A minibinder against the ADP-ribosyltransferase exoenzyme of Methanimicrococcus blatticola

A phenylalanine on a strand presents its ring at our site, with leucines nearby and charged side chains around them. It belongs to our target, the ADP-ribosyltransferase exoenzyme from Methanimicrococcus blatticola. All structures and binding effects here are computed, and only experiments could confirm them.

Here is the target: MIDSAIEKSHVNVEQNIYRAVQDDDWLLEKYVGGIFCEKAFGSYSLKIENAMSYINPENPIIFRRLLNKNTKALYLDKSEYEILLPRNIENEIITIETVKILDYKTKMYTIEDKRVKK

And here is the starting minibinder, 71 residues long: SAEERRAREIARESERLADMIKRGIAVERNTEALEALADEAFERGDAELMRYLRPLFVRAGVPFTGPPYQQ

In silico complex, binder last:
Amino acid sequence: MIDSAIEKSHVNVEQNIYRAVQDDDWLLEKYVGGIFCEKAFGSYSLKIENAMSYINPENPIIFRRLLNKNTKALYLDKSEYEILLPRNIENEIITIETVKILDYKTKMYTIEDKRVKK
Amino acid sequence: SAEERRAREIARESERLADMIKRGIAVERNTEALEALADEAFERGDAELMRYLRPLFVRAGVPFTGPPYQQ
Repeated sequence: MIDSAIEKSHVNVEQNIYRAVQDDDWLLEKYVGGIFCEKAFGSYSLKIENAMSYINPENPIIFRRLLNKNTKALYLDKSEYEILLPRNIENEIITIETVKILDYKTKMYTIEDKRVKK
Repeated sequence: SAEERRAREIARESERLADMIKRGIAVERNTEALEALADEAFERGDAELMRYLRPLFVRAGVPFTGPPYQQ
């Protein structure tokens, strides 16, 4: 069980992180400037290849965001390159692009925490 | 230290909740308690506790991670 020593695993570098989603039908505002909330912890990867292993190959979709020093994030599992974001983040869609990633024509949403927009 | 005392309190509370969840007791209260503990572990940077709490969320039927929008 966990005891007196607490390992501090917050992230302190600027780097893009990535997350696959199975579909985007749940987004009410699928356009630049659209807003949505991530109610659960967001599980992202430091490596886009790892995120791509979770795509729906019939509908490849990736969320990309920039992890920076103002982003509270947690290395949940460094060996898996897993970064956890806090619950209840409100996001804004910055760009929507179609890009080729690992031979998949992928829809990539670049998103940003609305509170740190400026 | 105060930080160590708080960490021990959190660990004991998480074990108590795990036992209650194993026994199927008070699922609604476990949801709020689990979320509060996970938020505190996150704020403290306690990845080890977070990894411990993840399976408890699953057993309690509470979303830990998922698509950007909860199912």

The binder meets the target mainly through its second and third helices and a trailing loop. Edits always refer to the binder, and each design is built on and compared with the best so far, which we call the template.

We begin in the trailing loop with p.Phe64Asp/p.Pro68Ser. Phe64 pairs its backbone with target Phe41 and rests against that ring and Leu84, while Pro68 lies against target Trp26, Phe36, Glu38 and Phe63. Predicted affinity goes down. The binder shifts, Asp64 forms a salt bridge with target Arg19, and Ser68 hardly touches anything. The new charge pair probably cannot repay the lost hydrophobic packing and backbone bond.

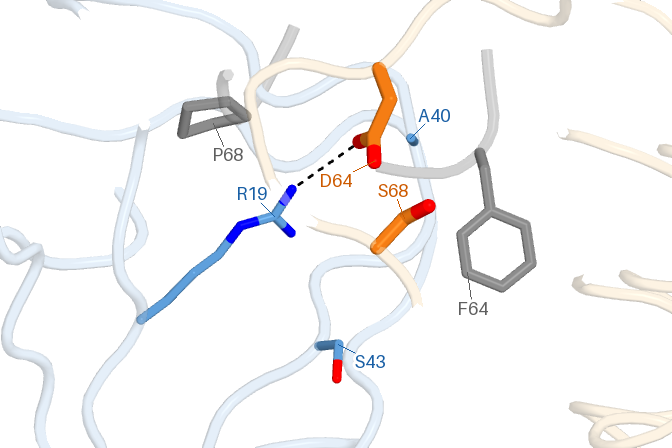
The p.Phe64Asp/p.Pro68Ser edits, old side chains gray and new ones orange, with target Arg19, Ala40 and Ser43 in blue. These views use one predicted model apiece and draw its polar contacts as dashes; the text counts only contacts that most of the models share.

Now take p.Arg44Trp/p.Tyr52Ser. Arg44, on helix 2, grazes target Ile6, Lys8 and His10; Tyr52, on helix 3, has no lasting contact. The variant seems, by prediction, to bind about as strongly as the template, which we keep. Trp44 also just skims the surface, apparently finding nowhere to bury its ring.

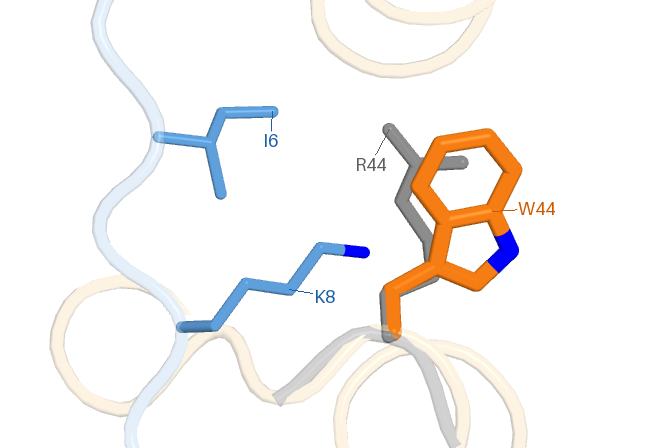
The p.Arg44Trp edit with target Ile6 and Lys8.

In p.Arg8Glu/p.Ala38Met, binder Arg8 is outside the interface on helix 1, while Ala38 on helix 2 sits against target Phe41. Modelled binding comes out far weaker than for the template. No reliable bound arrangement emerges, so we can only suspect that methionine is too long for alanine's space.

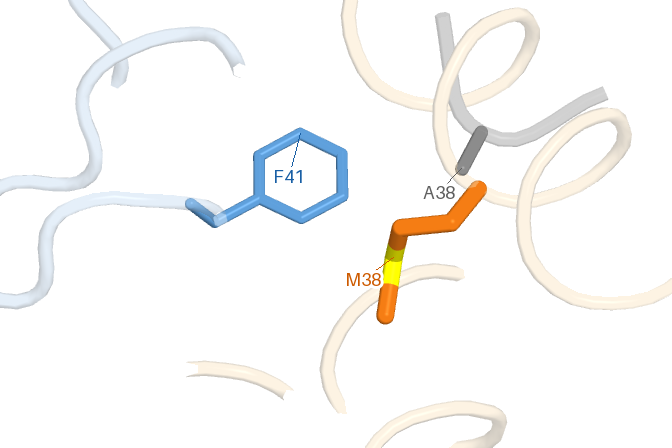
The p.Ala38Met edit with target Phe41.

Two acids become amides in p.Glu15Gln/p.Asp39Asn. Glu15 on helix 1 has no partner, whereas Asp39 on helix 2 forms a salt bridge with target Arg87. Predicted engagement of the target wanes. Asn39 merely brushes that arginine, suggesting that a similar shape cannot stand in for the negative charge.

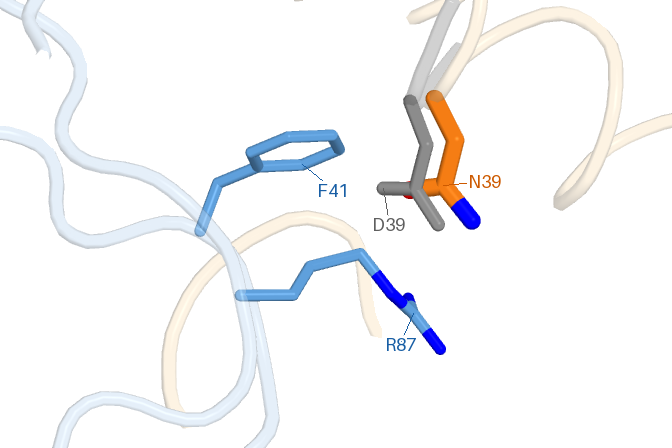
The p.Asp39Asn edit with target Phe41 and Arg87.

Consider p.Tyr52Phe/p.Tyr69Asn, where Tyr52 is free of the target and Tyr69, in the trailing loop, leans on target Trp26. The pair has a neutral influence on predicted binding and is not kept. Neither new residue holds a contact, so the packing of Tyr69 looks dispensable.

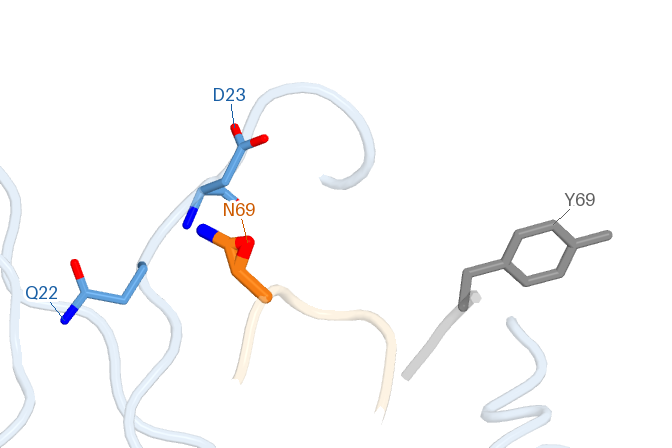
The p.Tyr69Asn edit with target Gln22 and Asp23.

Next is p.Asp46Asn/p.Leu49Phe. Asp46, in the loop between helices 2 and 3, lightly touches target Leu74; Leu49 on helix 3 makes no consistent contact. Predicted affinity goes up, and this becomes the template. Asn46 still only grazes that leucine, Phe49 finds no partner, and binder Pro68 loses target Phe36. These contacts do not explain the gain.

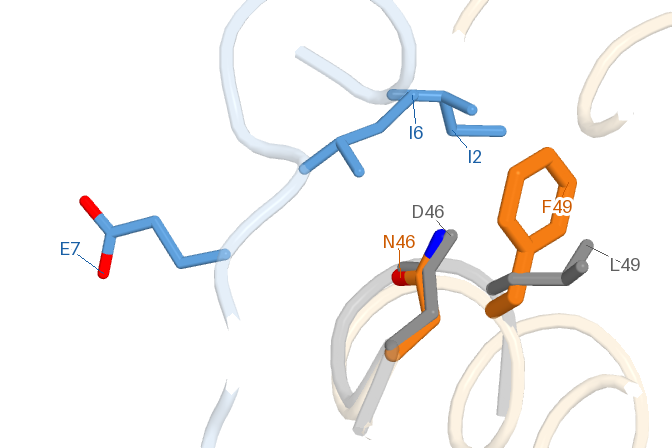
The p.Asp46Asn/p.Leu49Phe edits with target Ile2, Ile6 and Glu7.

We turn to p.Phe42Leu/p.Thr65Ser. Phe42, on helix 2, nestles among target Phe41, Lys72, Ala73, Leu74, Leu84, Leu85 and Pro86; Thr65, in the trailing loop, meets target Phe41 and Ser43. The modelled variant seems to bind less strongly than the template. Leu42 misses target Ala73 and Leu74, and Ser65 scarcely makes contact. Smaller side chains probably fill the site less well, although binder Met50 and Phe57 pick up some packing.

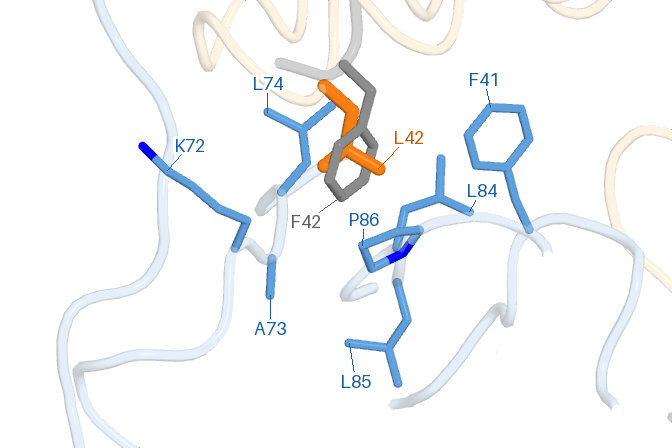
The p.Phe42Leu edit with target Phe41, Ala73, Leu74 and Leu84.

Then comes p.Glu4Thr/p.Phe49Leu, altering helix 1 and restoring the original leucine on helix 3. Neither outgoing residue steadily touches the target. Computed binding comes out stronger, so the template now carries Thr4 and Asn46, with Leu49 back. The incoming residues also lack steady contacts, leaving the improvement unexplained.

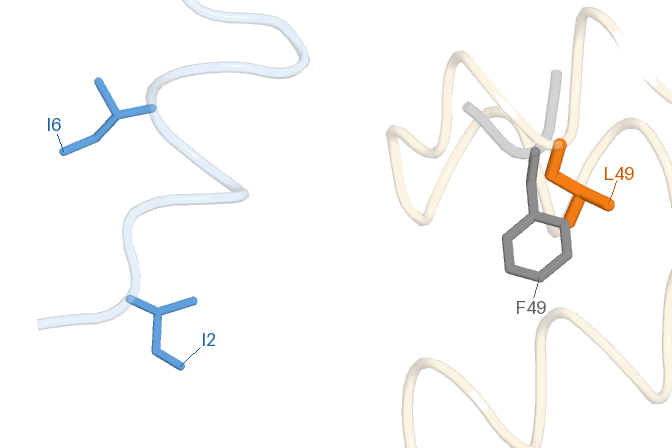
The p.Phe49Leu edit with target Ile2 and Ile6.

With p.Phe42Leu/p.Pro68Glu, we change the ring in that hydrophobic pocket and the proline, which now rests on target Arg19 and Trp26. Predicted engagement persists essentially unchanged, and the template stays. In a shifted pose, Leu42 packs less widely but hydrogen-bonds through its backbone to target His10, and Glu68 pairs backbones with target Lys39. Binder Met50 reaches target Leu76 and Leu84, perhaps compensating for the missing ring.

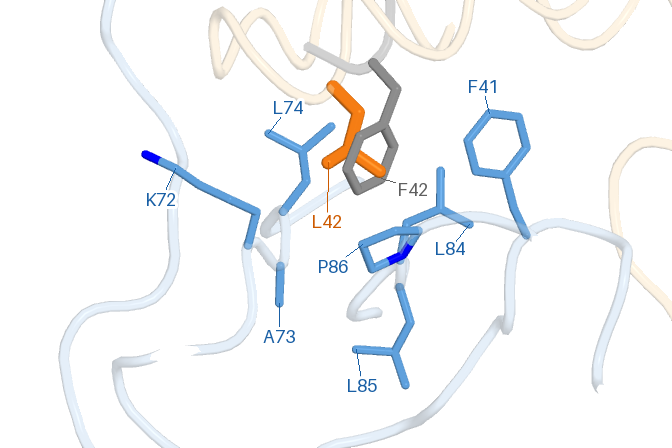
The p.Phe42Leu edit with target Phe41, Lys72 and Pro86.

What about p.Thr4Glu/p.Pro68Glu? Thr4 has no stable partner, and Pro68 again starts against target Arg19 and Trp26. This pair strongly disfavors predicted binding. Neither glutamate settles on the target. Lost proline packing may contribute, but Glu68 is tolerated in the previous design, so the contacts do not account for so large a drop.

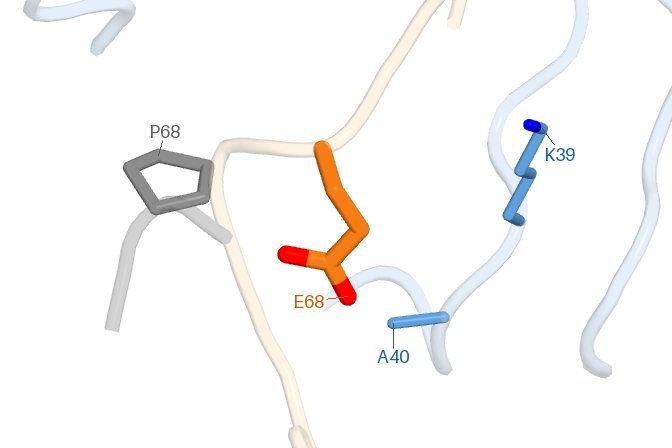
The p.Pro68Glu edit with target Lys39 and Ala40.

We revisit p.Phe42Leu/p.Thr65Ser on the current template, with Phe42 in its pocket and Thr65 against target Phe41 and Ser43. Predicted affinity stays about the same, and neither edit is retained. Ser65 again makes little contact, but now the binder shifts, the Leu42 backbone bonds to target His10, and Met50 gains target Leu76 and Leu84. The cost of these edits may depend on how the binder resettles.

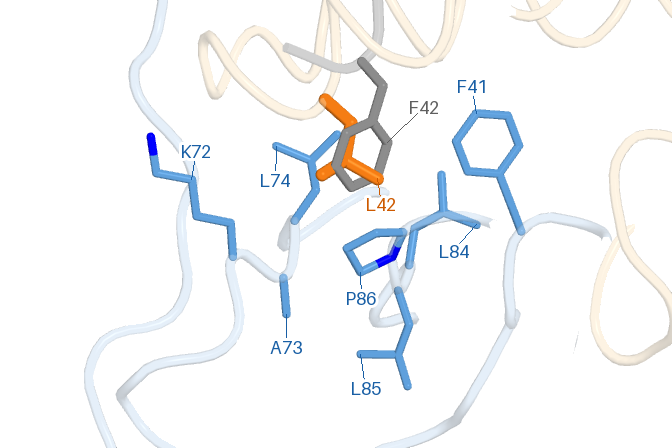
The p.Phe42Leu edit with target Phe41, Lys72, Leu84 and Pro86.

In p.Ile25Glu/p.Phe42Leu, the same pocket residue changes alongside Ile25, a loop residue outside the interface. This variant is expected to bind about as strongly as the template, which stands. Glu25 stays uninvolved, while a shift brings the backbones of binder Leu42, Glu43 and Gly45 into hydrogen bonds with target His10. Those bonds plausibly offset the reduced packing.

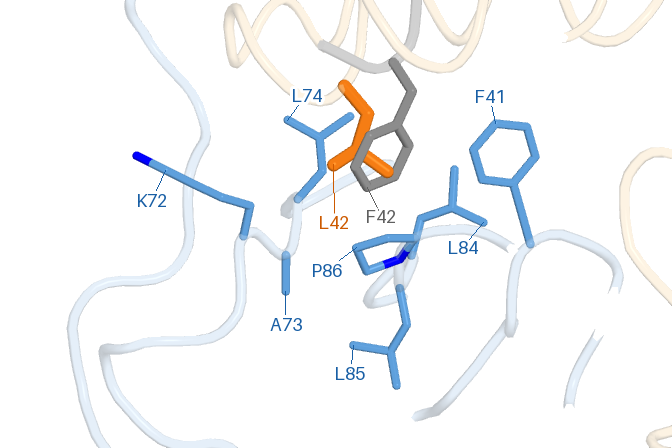
The p.Phe42Leu edit with target Phe41, Lys72, Leu74 and Pro86.

Now consider p.Glu43Gln/p.Gly66Tyr. Glu43 on helix 2 forms a salt bridge with target Lys72, and Gly66 in the trailing loop skims target Arg19, Ala40 and Phe41. Computed binding comes out far weaker than for the template. The binder cannot be placed with confidence. Losing the charge, crowding the loop with a ring, or both could be responsible.

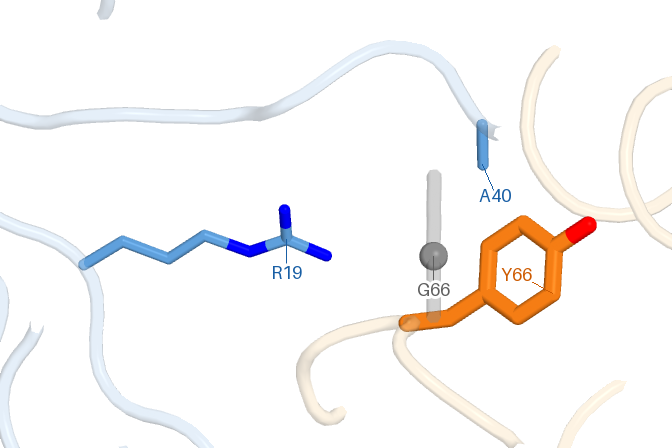
The p.Gly66Tyr edit with target Arg19 and Ala40.

The edits p.Ala38Gly/p.Phe64Gly concern two residues that both rest on target Phe41, with Phe64 also reaching target Leu84. Modelled engagement wanes. The pose moves, both glycines make only glancing contact, and the backbone pairing with target Phe41 disappears. Binder Phe57 comes onto that ring, apparently without making up the difference; glycine may also loosen helix 2.

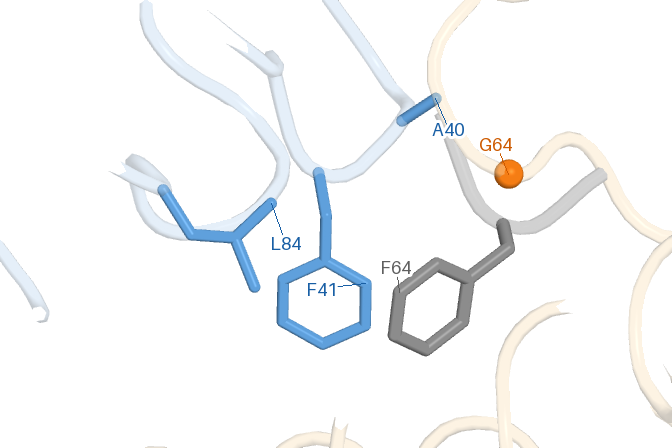
The p.Phe64Gly edit with target Ala40, Phe41 and Leu84.

In p.Arg51Tyr/p.Pro68Ile, Arg51 on helix 3 lies against target Leu76 and bonds to its backbone, while Pro68 meets target Arg19 and Trp26. The influence on predicted binding is neutral, so the template remains. Tyr51 preserves both interactions and adds a hydrogen bond to target Asp77; Ile68 keeps the proline's partners and adds target Phe36 and Phe63. Both look like workable substitutes, though the extra contacts bring no evident gain.

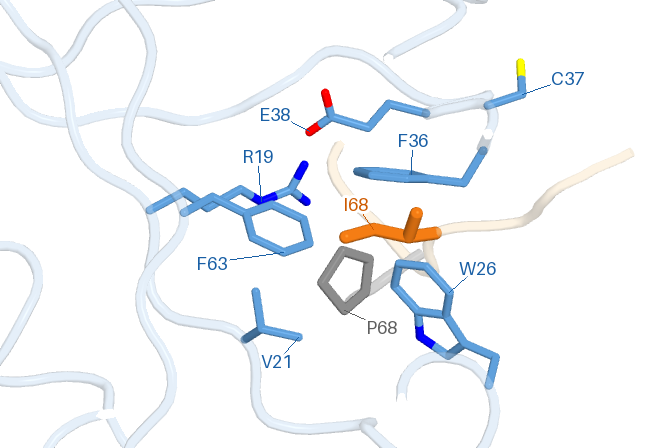
The p.Pro68Ile edit with target Arg19, Trp26, Phe36 and Phe63.

Take p.Ala38Met/p.Met50Glu. Ala38 touches target Phe41, and Met50 on helix 3 covers both that ring and target Leu74. Predicted affinity goes down sharply, with no trustworthy pose to inspect. Methionine at 38 may again crowd the interface, and burying glutamate against hydrophobic residues is probably costly, but we cannot separate the two.

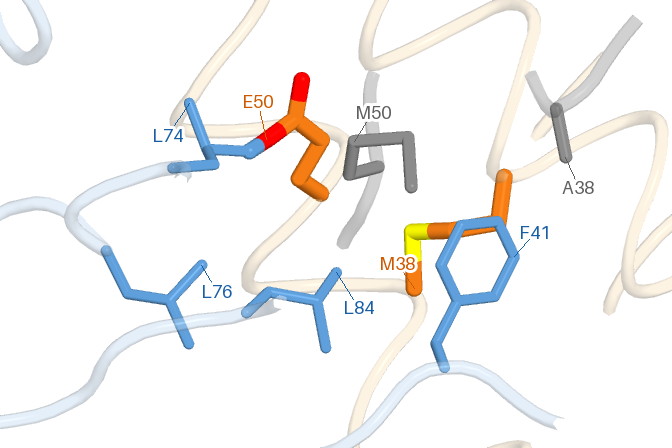
The p.Ala38Met/p.Met50Glu edits with target Phe41, Leu74, Leu76 and Leu84.

On helix 2 we have p.Glu35Arg/p.Phe42Tyr, where Glu35 forms a salt bridge with target Arg87 and Phe42 fills its pocket. The modelled variant seems to bind far less strongly than the template. Arg35 puts a positive charge beside target Arg87, while Tyr42 keeps most of the packing and bonds to the backbones of target Lys72 and Leu84. Repulsion is the likelier cause, though burying a hydroxyl may also have a cost.

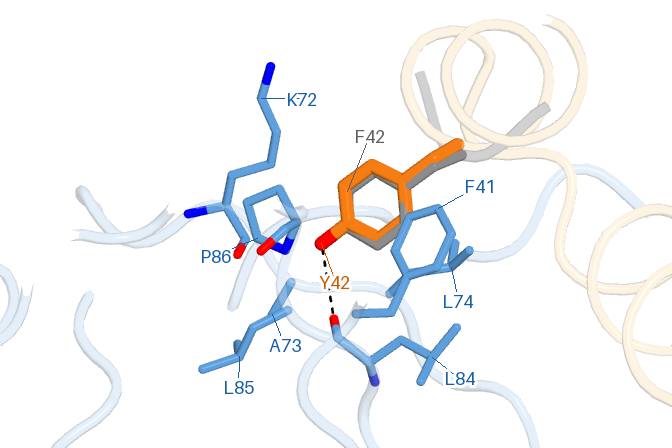
The p.Phe42Tyr edit with target Phe41, Lys72, Leu74 and Leu84.

The best design overall is p.Glu4Thr/p.Asp46Asn, with this sequence: SAETRRAREIARESERLADMIKRGIAVERNTEALEALADEAFERGNAELMRYLRPLFVRAGVPFTGPPYQQ

It is predicted to bind far better than the start, and its interface is confidently modelled. Yet neither edited residue makes a firm target contact, so the reason for the gain remains open.

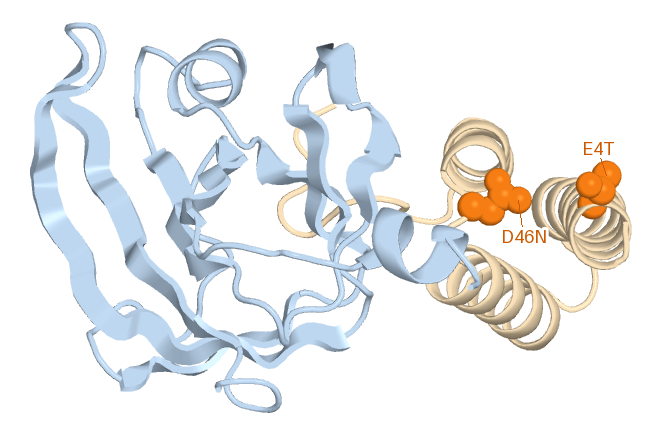
The whole final complex, target pale blue and binder pale orange, with the p.Glu4Thr/p.Asp46Asn side chains as orange spheres.

So what does this target want? The predictions favor hydrophobic cover for target Phe41, Leu74 and Leu84, supplied by a small Ala38, a nonpolar Met50 and the rings of Phe42 and Phe64, the latter also pairing backbones with the target strand. Leucine can serve at binder position 42, apparently when the pose adjusts. Around this core they favor complementary charges: binder Glu35 and Asp39 facing target Arg87, Glu43 facing target Lys72, and Arg54, which no edit tests, facing target Glu82. They also favor keeping Thr4 and Asn46, while binder positions 44, 51, 52 and 69 tolerate the substitutes tried, and 68 accepts isoleucine more clearly than a polar residue.

Because the edits come in pairs, the warnings are inferences. The predictions argue against bulk at binder position 38 or 66, an acid at 50 or 64, stripping the side chains that cover target Phe41, and neutralizing or reversing the acids that face target Arg87 and Lys72.